User: The target is 50S ribosomal protein L17 from an unclassified Candidatus Peregrinibacteria organism: MRHRNKVKKLGLRKDHRTALLRNLTTSLILHDKIRTTEARAKVVSARFGRLMNIVQKKEAREAIRMTPKYLSNTDASRKLLEVLKPKYADRQSGFTRITRIGLRDGDKATLVQIELI

The starting design is an 83-residue minibinder: GEVEELKEKIKEVFEAVKNGEIKEEDQDLTLVALFQKVKKENSKELFKAFYEQMEILKESGKANYDVQAQFSVFEYQIKKALQ

Predicted starting complex, target first:
Amino acid sequence: MRHRNKVKKLGLRKDHRTALLRNLTTSLILHDKIRTTEARAKVVSARFGRLMNIVQKKEAREAIRMTPKYLSNTDASRKLLEVLKPKYADRQSGFTRITRIGLRDGDKATLVQIELI
Amino acid sequence: GEVEELKEKIKEVFEAVKNGEIKEEDQDLTLVALFQKVKKENSKELFKAFYEQMEILKESGKANYDVQAQFSVFEYQIKKALQ
């Protein structure tokens, strides 16, 4: 028997948090910049850096096979490998910049813009 | 059936986000969880319903920055599913 008013129960599982972070990393790649909370931006920056280091070390075929673990769409994977990997070929870190843009009204979280260098 | 139930849930969840009935820090997670259900059903009708509600939320101006950061991923995945 399903629960009719279960809107409040969505998003409680840890796999939803993992999907959220994967989506944020995907959106950063697709659009070069996103706005989110500072806490989430720091996690996304770390995930992107790890992903970039992995694809920099791998041959193209293996890099393609690994990107779905970190990204939630193939267009982002393509841009990562075809555009960003060559763009950052001489870098091992520091792929993003985080800039404060204010506070969110509801919970006063620090809002930031995270963008690719 | 399953599709009609989830279509109704899509409307309910987006309305709750728009009206502030879900805590601000949980709104993006809630939409991500809902979208995972839509992808699992893999119904073009559900993808269209989600997209319609997402556009209404975008136009309302009620989406916070966390929710806005999800829109581009939702859009890409929906458009690919509807091609």

How does it sit on the target?

Expert: Every structure and outcome here is predicted by computer, with nothing measured in a lab. The binder mainly uses two helices. On helix 2, Leu29, Val32 and Ala33 cover a patch around target Leu10, His16 and Leu20, while Glu24 and Asp28 form salt bridges with target Arg104 and Arg40, respectively. On helix 4, Asp66 pairs with both arginines, Tyr65 rests on target Arg35, and Gln70 hydrogen-bonds to target Asn23.

User: What do the binder mutations K9L and A33S do?

Expert: Computed binding goes up. Ser33 keeps alanine's packing and adds hydrogen bonds to the target's His16 and Gly11 backbone. On helix 1, position 9 shifts from target Leu10 to His3, which binder Glu12 now also reaches. Either mutation may be responsible, and both carry forward in the best design so far.

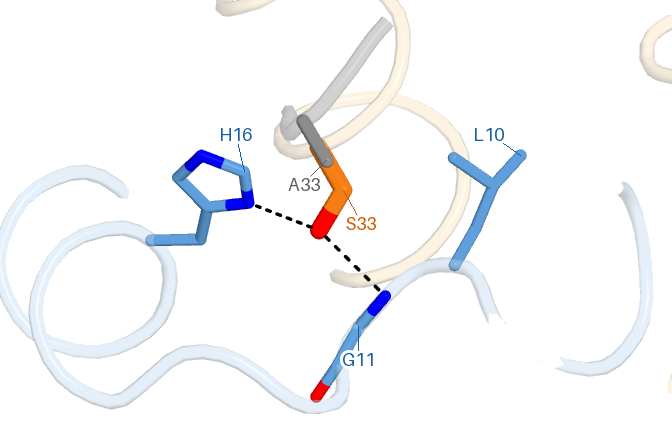
A33S, with the old side chain gray, the new one orange, and target Leu10, Gly11 and His16 blue. Each close-up shows one of several predicted models, with close polar atoms joined by dashes; the description keeps to bonds found in a majority of the models.

User: What if A69D and Q77T are added?

Expert: They lower computed binding. On helix 4, Asp69 keeps the backbone hydrogen bond to target Ser27 but puts a charge against target Leu24 and Ile34, probably a poor match. The shorter Thr77 loses glutamine's hydrogen bond to the target's Ser72 backbone.

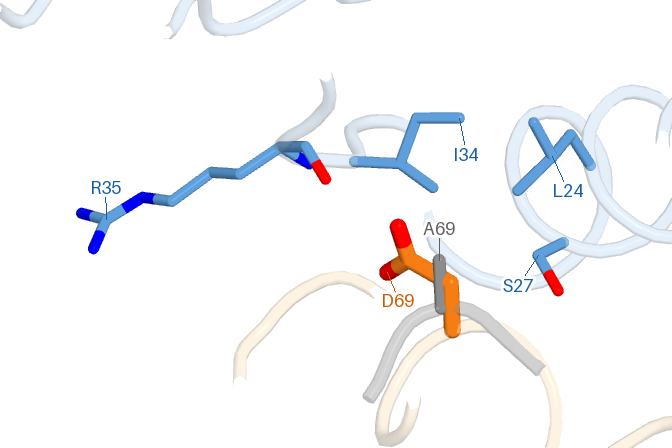
A69D beside target Leu24, Ser27 and Ile34.

User: And V32N with A69R?

Expert: Computed binding falls sharply. This mutant has no reliable predicted placement, so its contacts are unknown. Plausibly, polar asparagine suits target Ala19 and Leu20 less than valine does, and arginine crowds alanine's spot.

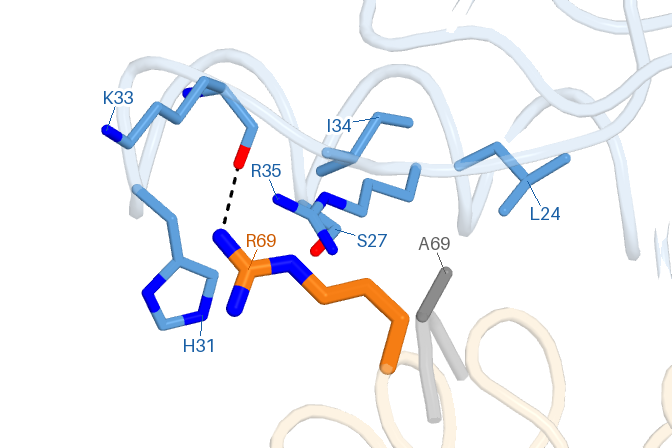
A69R among target Leu24, Ser27, His31 and Ile34.

User: How about I22K and D28Q?

Expert: Computed binding goes down. Neutral Gln28 still touches target Leu20 but gives up the salt bridge to Arg40. In a binder loop, Lys22 only grazes target Val7, where isoleucine packs. Either loss could matter.

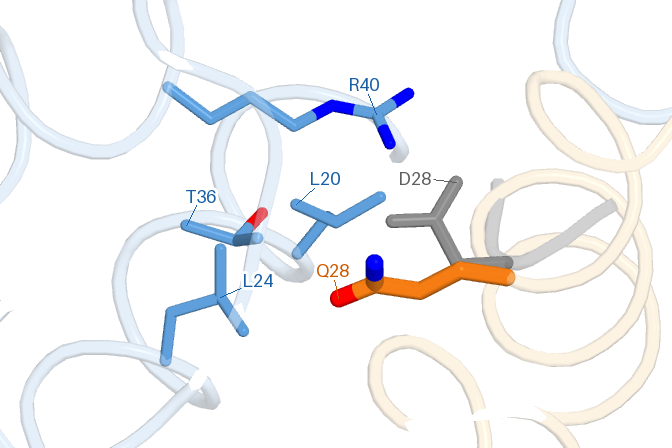
D28Q near target Leu20 and Arg40.

User: What happens with L9R and V73T?

Expert: This mutant has lower computed binding. Thr73 keeps valine's packing on target Asn23 and Thr26 and adds a hydrogen bond to Asn23. However, binder Arg9 and Glu12 are both out of contact with target His3, so a loosened helix 1 may outweigh that gain.

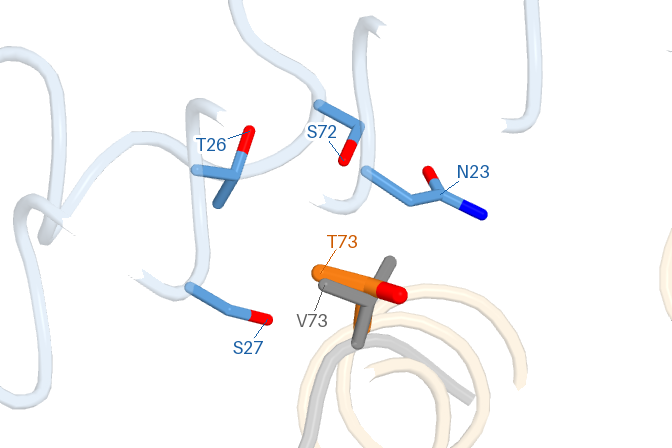
V73T with target Asn23 and Thr26.

User: What about D66E with Q70G?

Expert: Computed binding holds about level, and the mutations are not kept. Glu66 retains the salt bridge to target Arg104 but not Arg40, and Gly70 gives up target Asn23. The contacts don't explain why these losses cost so little.

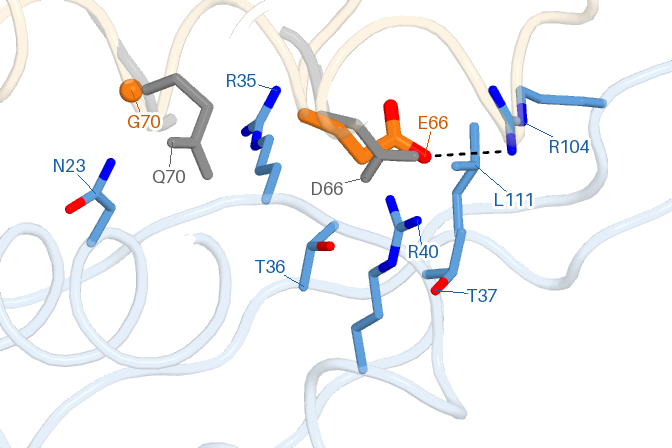
D66E and Q70G with target Asn23, Thr36, Arg40 and Arg104.

User: And G61E with Q70L?

Expert: There is a large drop in computed binding. Binder loop position 61 makes no lasting target contact either way. Leu70 trades the hydrogen bond to target Asn23 for packing on Leu20 and Leu24, while the binder's helix 1 loses contacts with target His3 and Val7. The added hydrophobic contact apparently does not compensate.

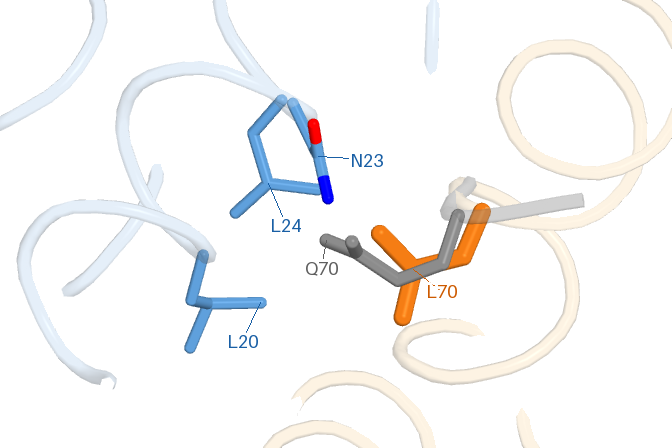
Q70L near target Leu20, Asn23 and Leu24.

User: How do E24W and Q70F fare?

Expert: Computed binding plunges, and no dependable arrangement of the complex emerges. Bulky aromatics replace the polar partners of target Arg104 and Asn23, so lost charge pairing or crowding could be the cause.

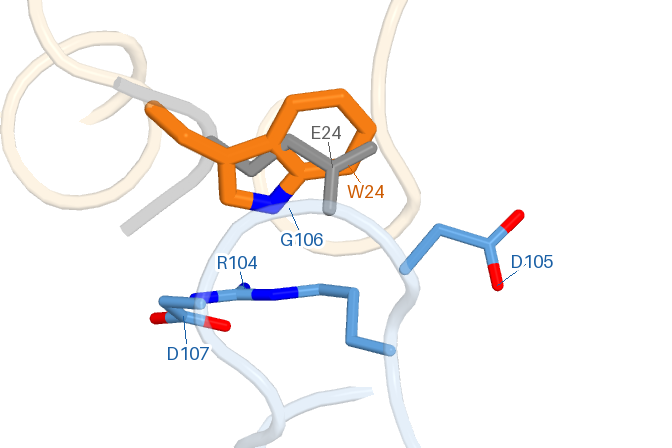
E24W beside target Arg104, Gly106 and Asp107.

User: What do E8S and V32F do?

Expert: They bring computed binding down. Phe32 reaches beyond valine's partners to target His16 and Asn23, but binder Ser33 stops packing on that histidine, which suggests the ring displaces its neighbour. On helix 1, Ser8 also retains little of glutamate's contact with target His3.

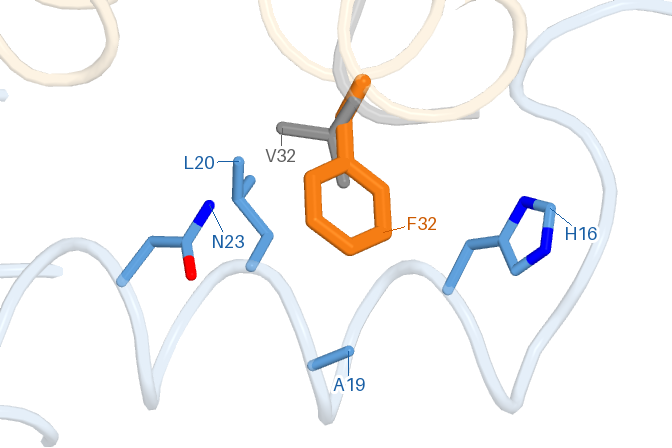
V32F with target His16, Ala19, Leu20 and Asn23.

User: And D28N with Y65D?

Expert: Computed binding declines. Asn28 is about the size of aspartate but cannot form the salt bridge to target Arg40. Asp65 still touches target Arg35 and Leu111, without tyrosine's hydrogen bond to Arg35. Together with D28Q, this suggests that the charge at binder position 28 matters, though neither mutant isolates it.

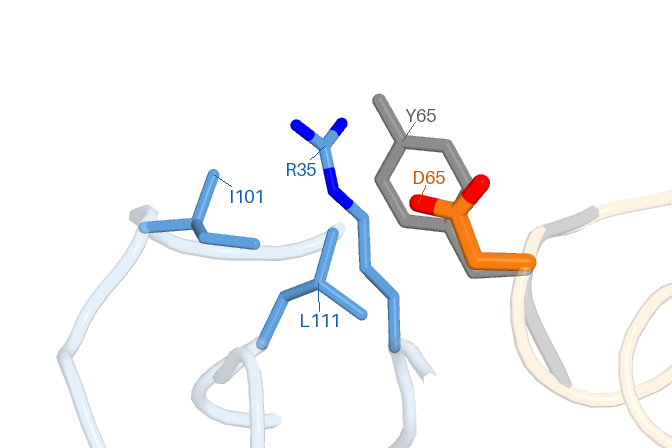
Y65D beside target Arg35, Ile101 and Leu111.

User: What about D28E and V32W?

Expert: Computed binding goes down steeply, and the binder cannot be placed with confidence. Glu28 keeps the charge but lengthens the side chain, while Trp32 may be too large for valine's place against target Ala19 and Leu20.

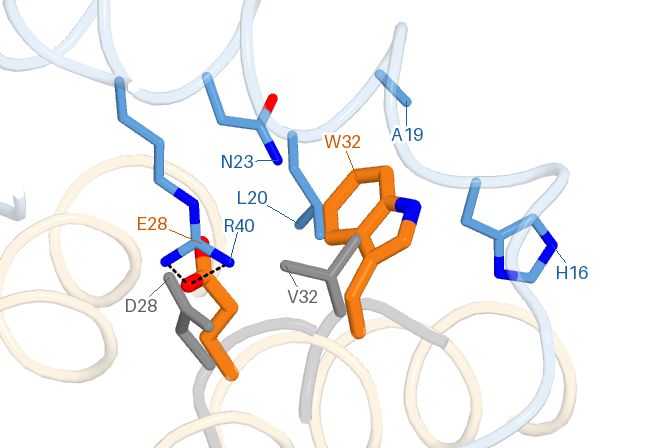
V32W and D28E with target Ala19, Leu20 and Arg40.

User: What comes of S43N with Q70L?

Expert: The result is lower computed binding. Binder loop position 43 stays off the interface. Leu70 again leaves target Asn23 for Leu20, and binder Ser33 loses its hydrogen bond to target Gly11. Since the Gly70 mutant loses Asn23 without a net cost, leucine may be disturbing the wider fit.

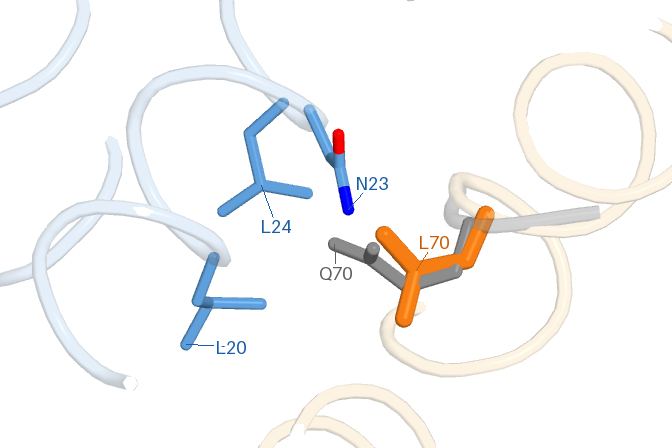
Q70L with target Leu20, Asn23 and Leu24.

User: And S33A with N64D?

Expert: Computed binding goes up greatly. In the loop before helix 4, Asn64 hardly reaches target Arg104, whereas Asp64 forms a salt bridge with it, joining binder Glu24 and Asp66. Ala33 keeps its packing but loses serine's hydrogen bonds, and Asp66 lets go of target Arg40. The new charge pair is the likeliest explanation, though it is not tested alone. This mutant becomes the best design so far.

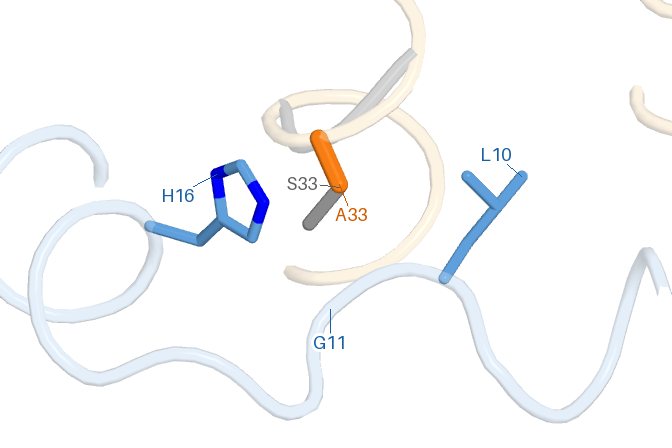
S33A against target Leu10, Gly11 and His16.

User: From there, what do E12L and D66Q do?

Expert: They cut computed binding sharply. Leu12 packs against target His3, as glutamate does. Gln66 turns the salt bridge with target Arg104 into a hydrogen bond, and binder Ser72 loses its bond to target Ser27. Given that the Glu66 mutant holds level, negative charge here seems more important than length.

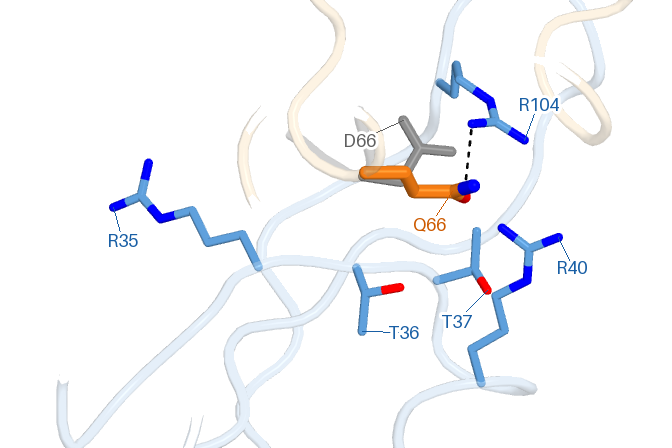
D66Q near target Thr36, Thr37 and Arg104.

User: How about E25N and A33L?

Expert: Computed binding drops a long way. On helix 2, Asn25 keeps the backbone hydrogen bond to target Arg40, adds one through its side chain, and removes a negative charge near target Asp107. Leu33 keeps alanine's partners, and binder Tyr65 slips off target Ile101. These contacts don't account for so large a fall.

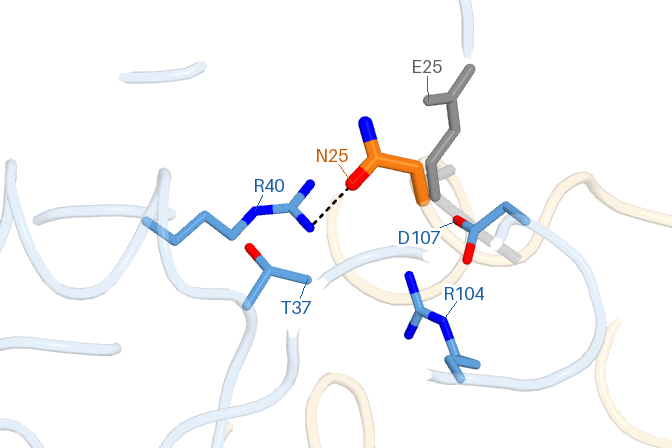
E25N with target Arg40, Arg104 and Asp107.

User: And V13L with E21D?

Expert: Computed binding decreases. On helix 1, position 13 moves from target Val7 to Leu10, and binder Thr30 loses its contact with that leucine, perhaps through competition for space. Binder loop position 21 only skims the target with either side chain.

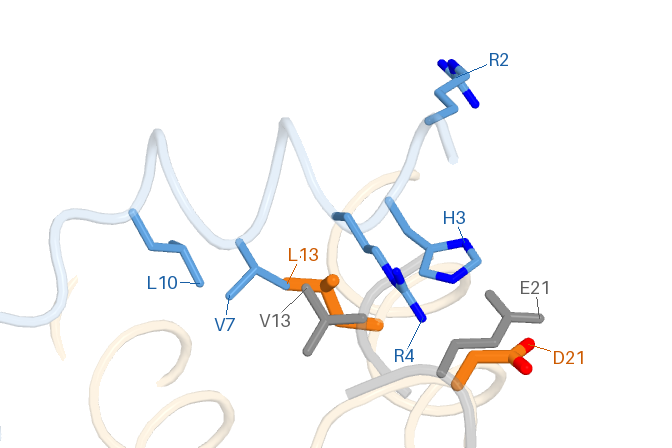
V13L and E21D with target His3, Arg4, Val7 and Leu10.

User: What happens with L29V and A33V?

Expert: This pair sends computed binding far down. Val29 lacks leucine's reach to target Arg17, and both Val33 and binder Lys37 lose touch with target Leu10. Valine branches close to the backbone, which may keep this part of helix 2 from seating well.

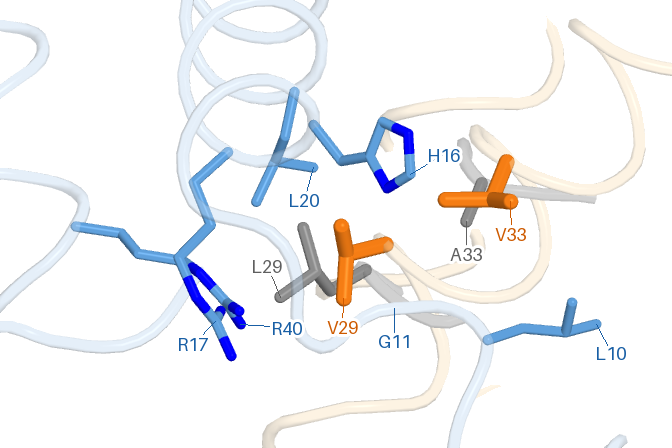
L29V and A33V with target Leu10, His16, Arg17 and Leu20.

User: Which design is best overall?

Expert: It is the S33A and N64D mutant, which differs from the start only by K9L and N64D, because position 33 returns to alanine. Its computed binding is far above the starting design's, and its interface is confidently predicted. Its sequence is: GEVEELKELIKEVFEAVKNGEIKEEDQDLTLVALFQKVKKENSKELFKAFYEQMEILKESGKADYDVQAQFSVFEYQIKKALQ

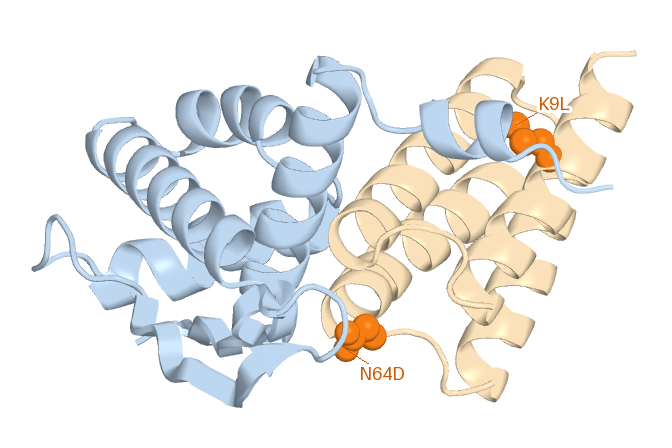
The whole final complex, with the target pale blue, the binder pale orange, and the K9L and N64D side chains as orange spheres.

User: What does this target want from a binder?

Expert: The mutations come in pairs, so the preferences of single positions are inferred. The predictions favor acidic side chains facing the target's arginines: binder Glu24, Asp64 and Asp66 around target Arg104, and binder Asp28 at target Arg40. On helix 2 they favor closely fitted nonpolar residues, with Leu29, a compact Val32 and a small residue at 33 over target Leu10, His16 and Leu20. On helix 4 they favor Tyr65 against target Arg35 and a small Ala69 by target Ser27. Binder Gln70 suits target Asn23, although glycine is tolerated alongside D66E.

The predictions disfavor neutralizing binder positions 28 or 66, putting aromatics at 32, placing valine or leucine at 33, charging 69, or installing large hydrophobic side chains at 70.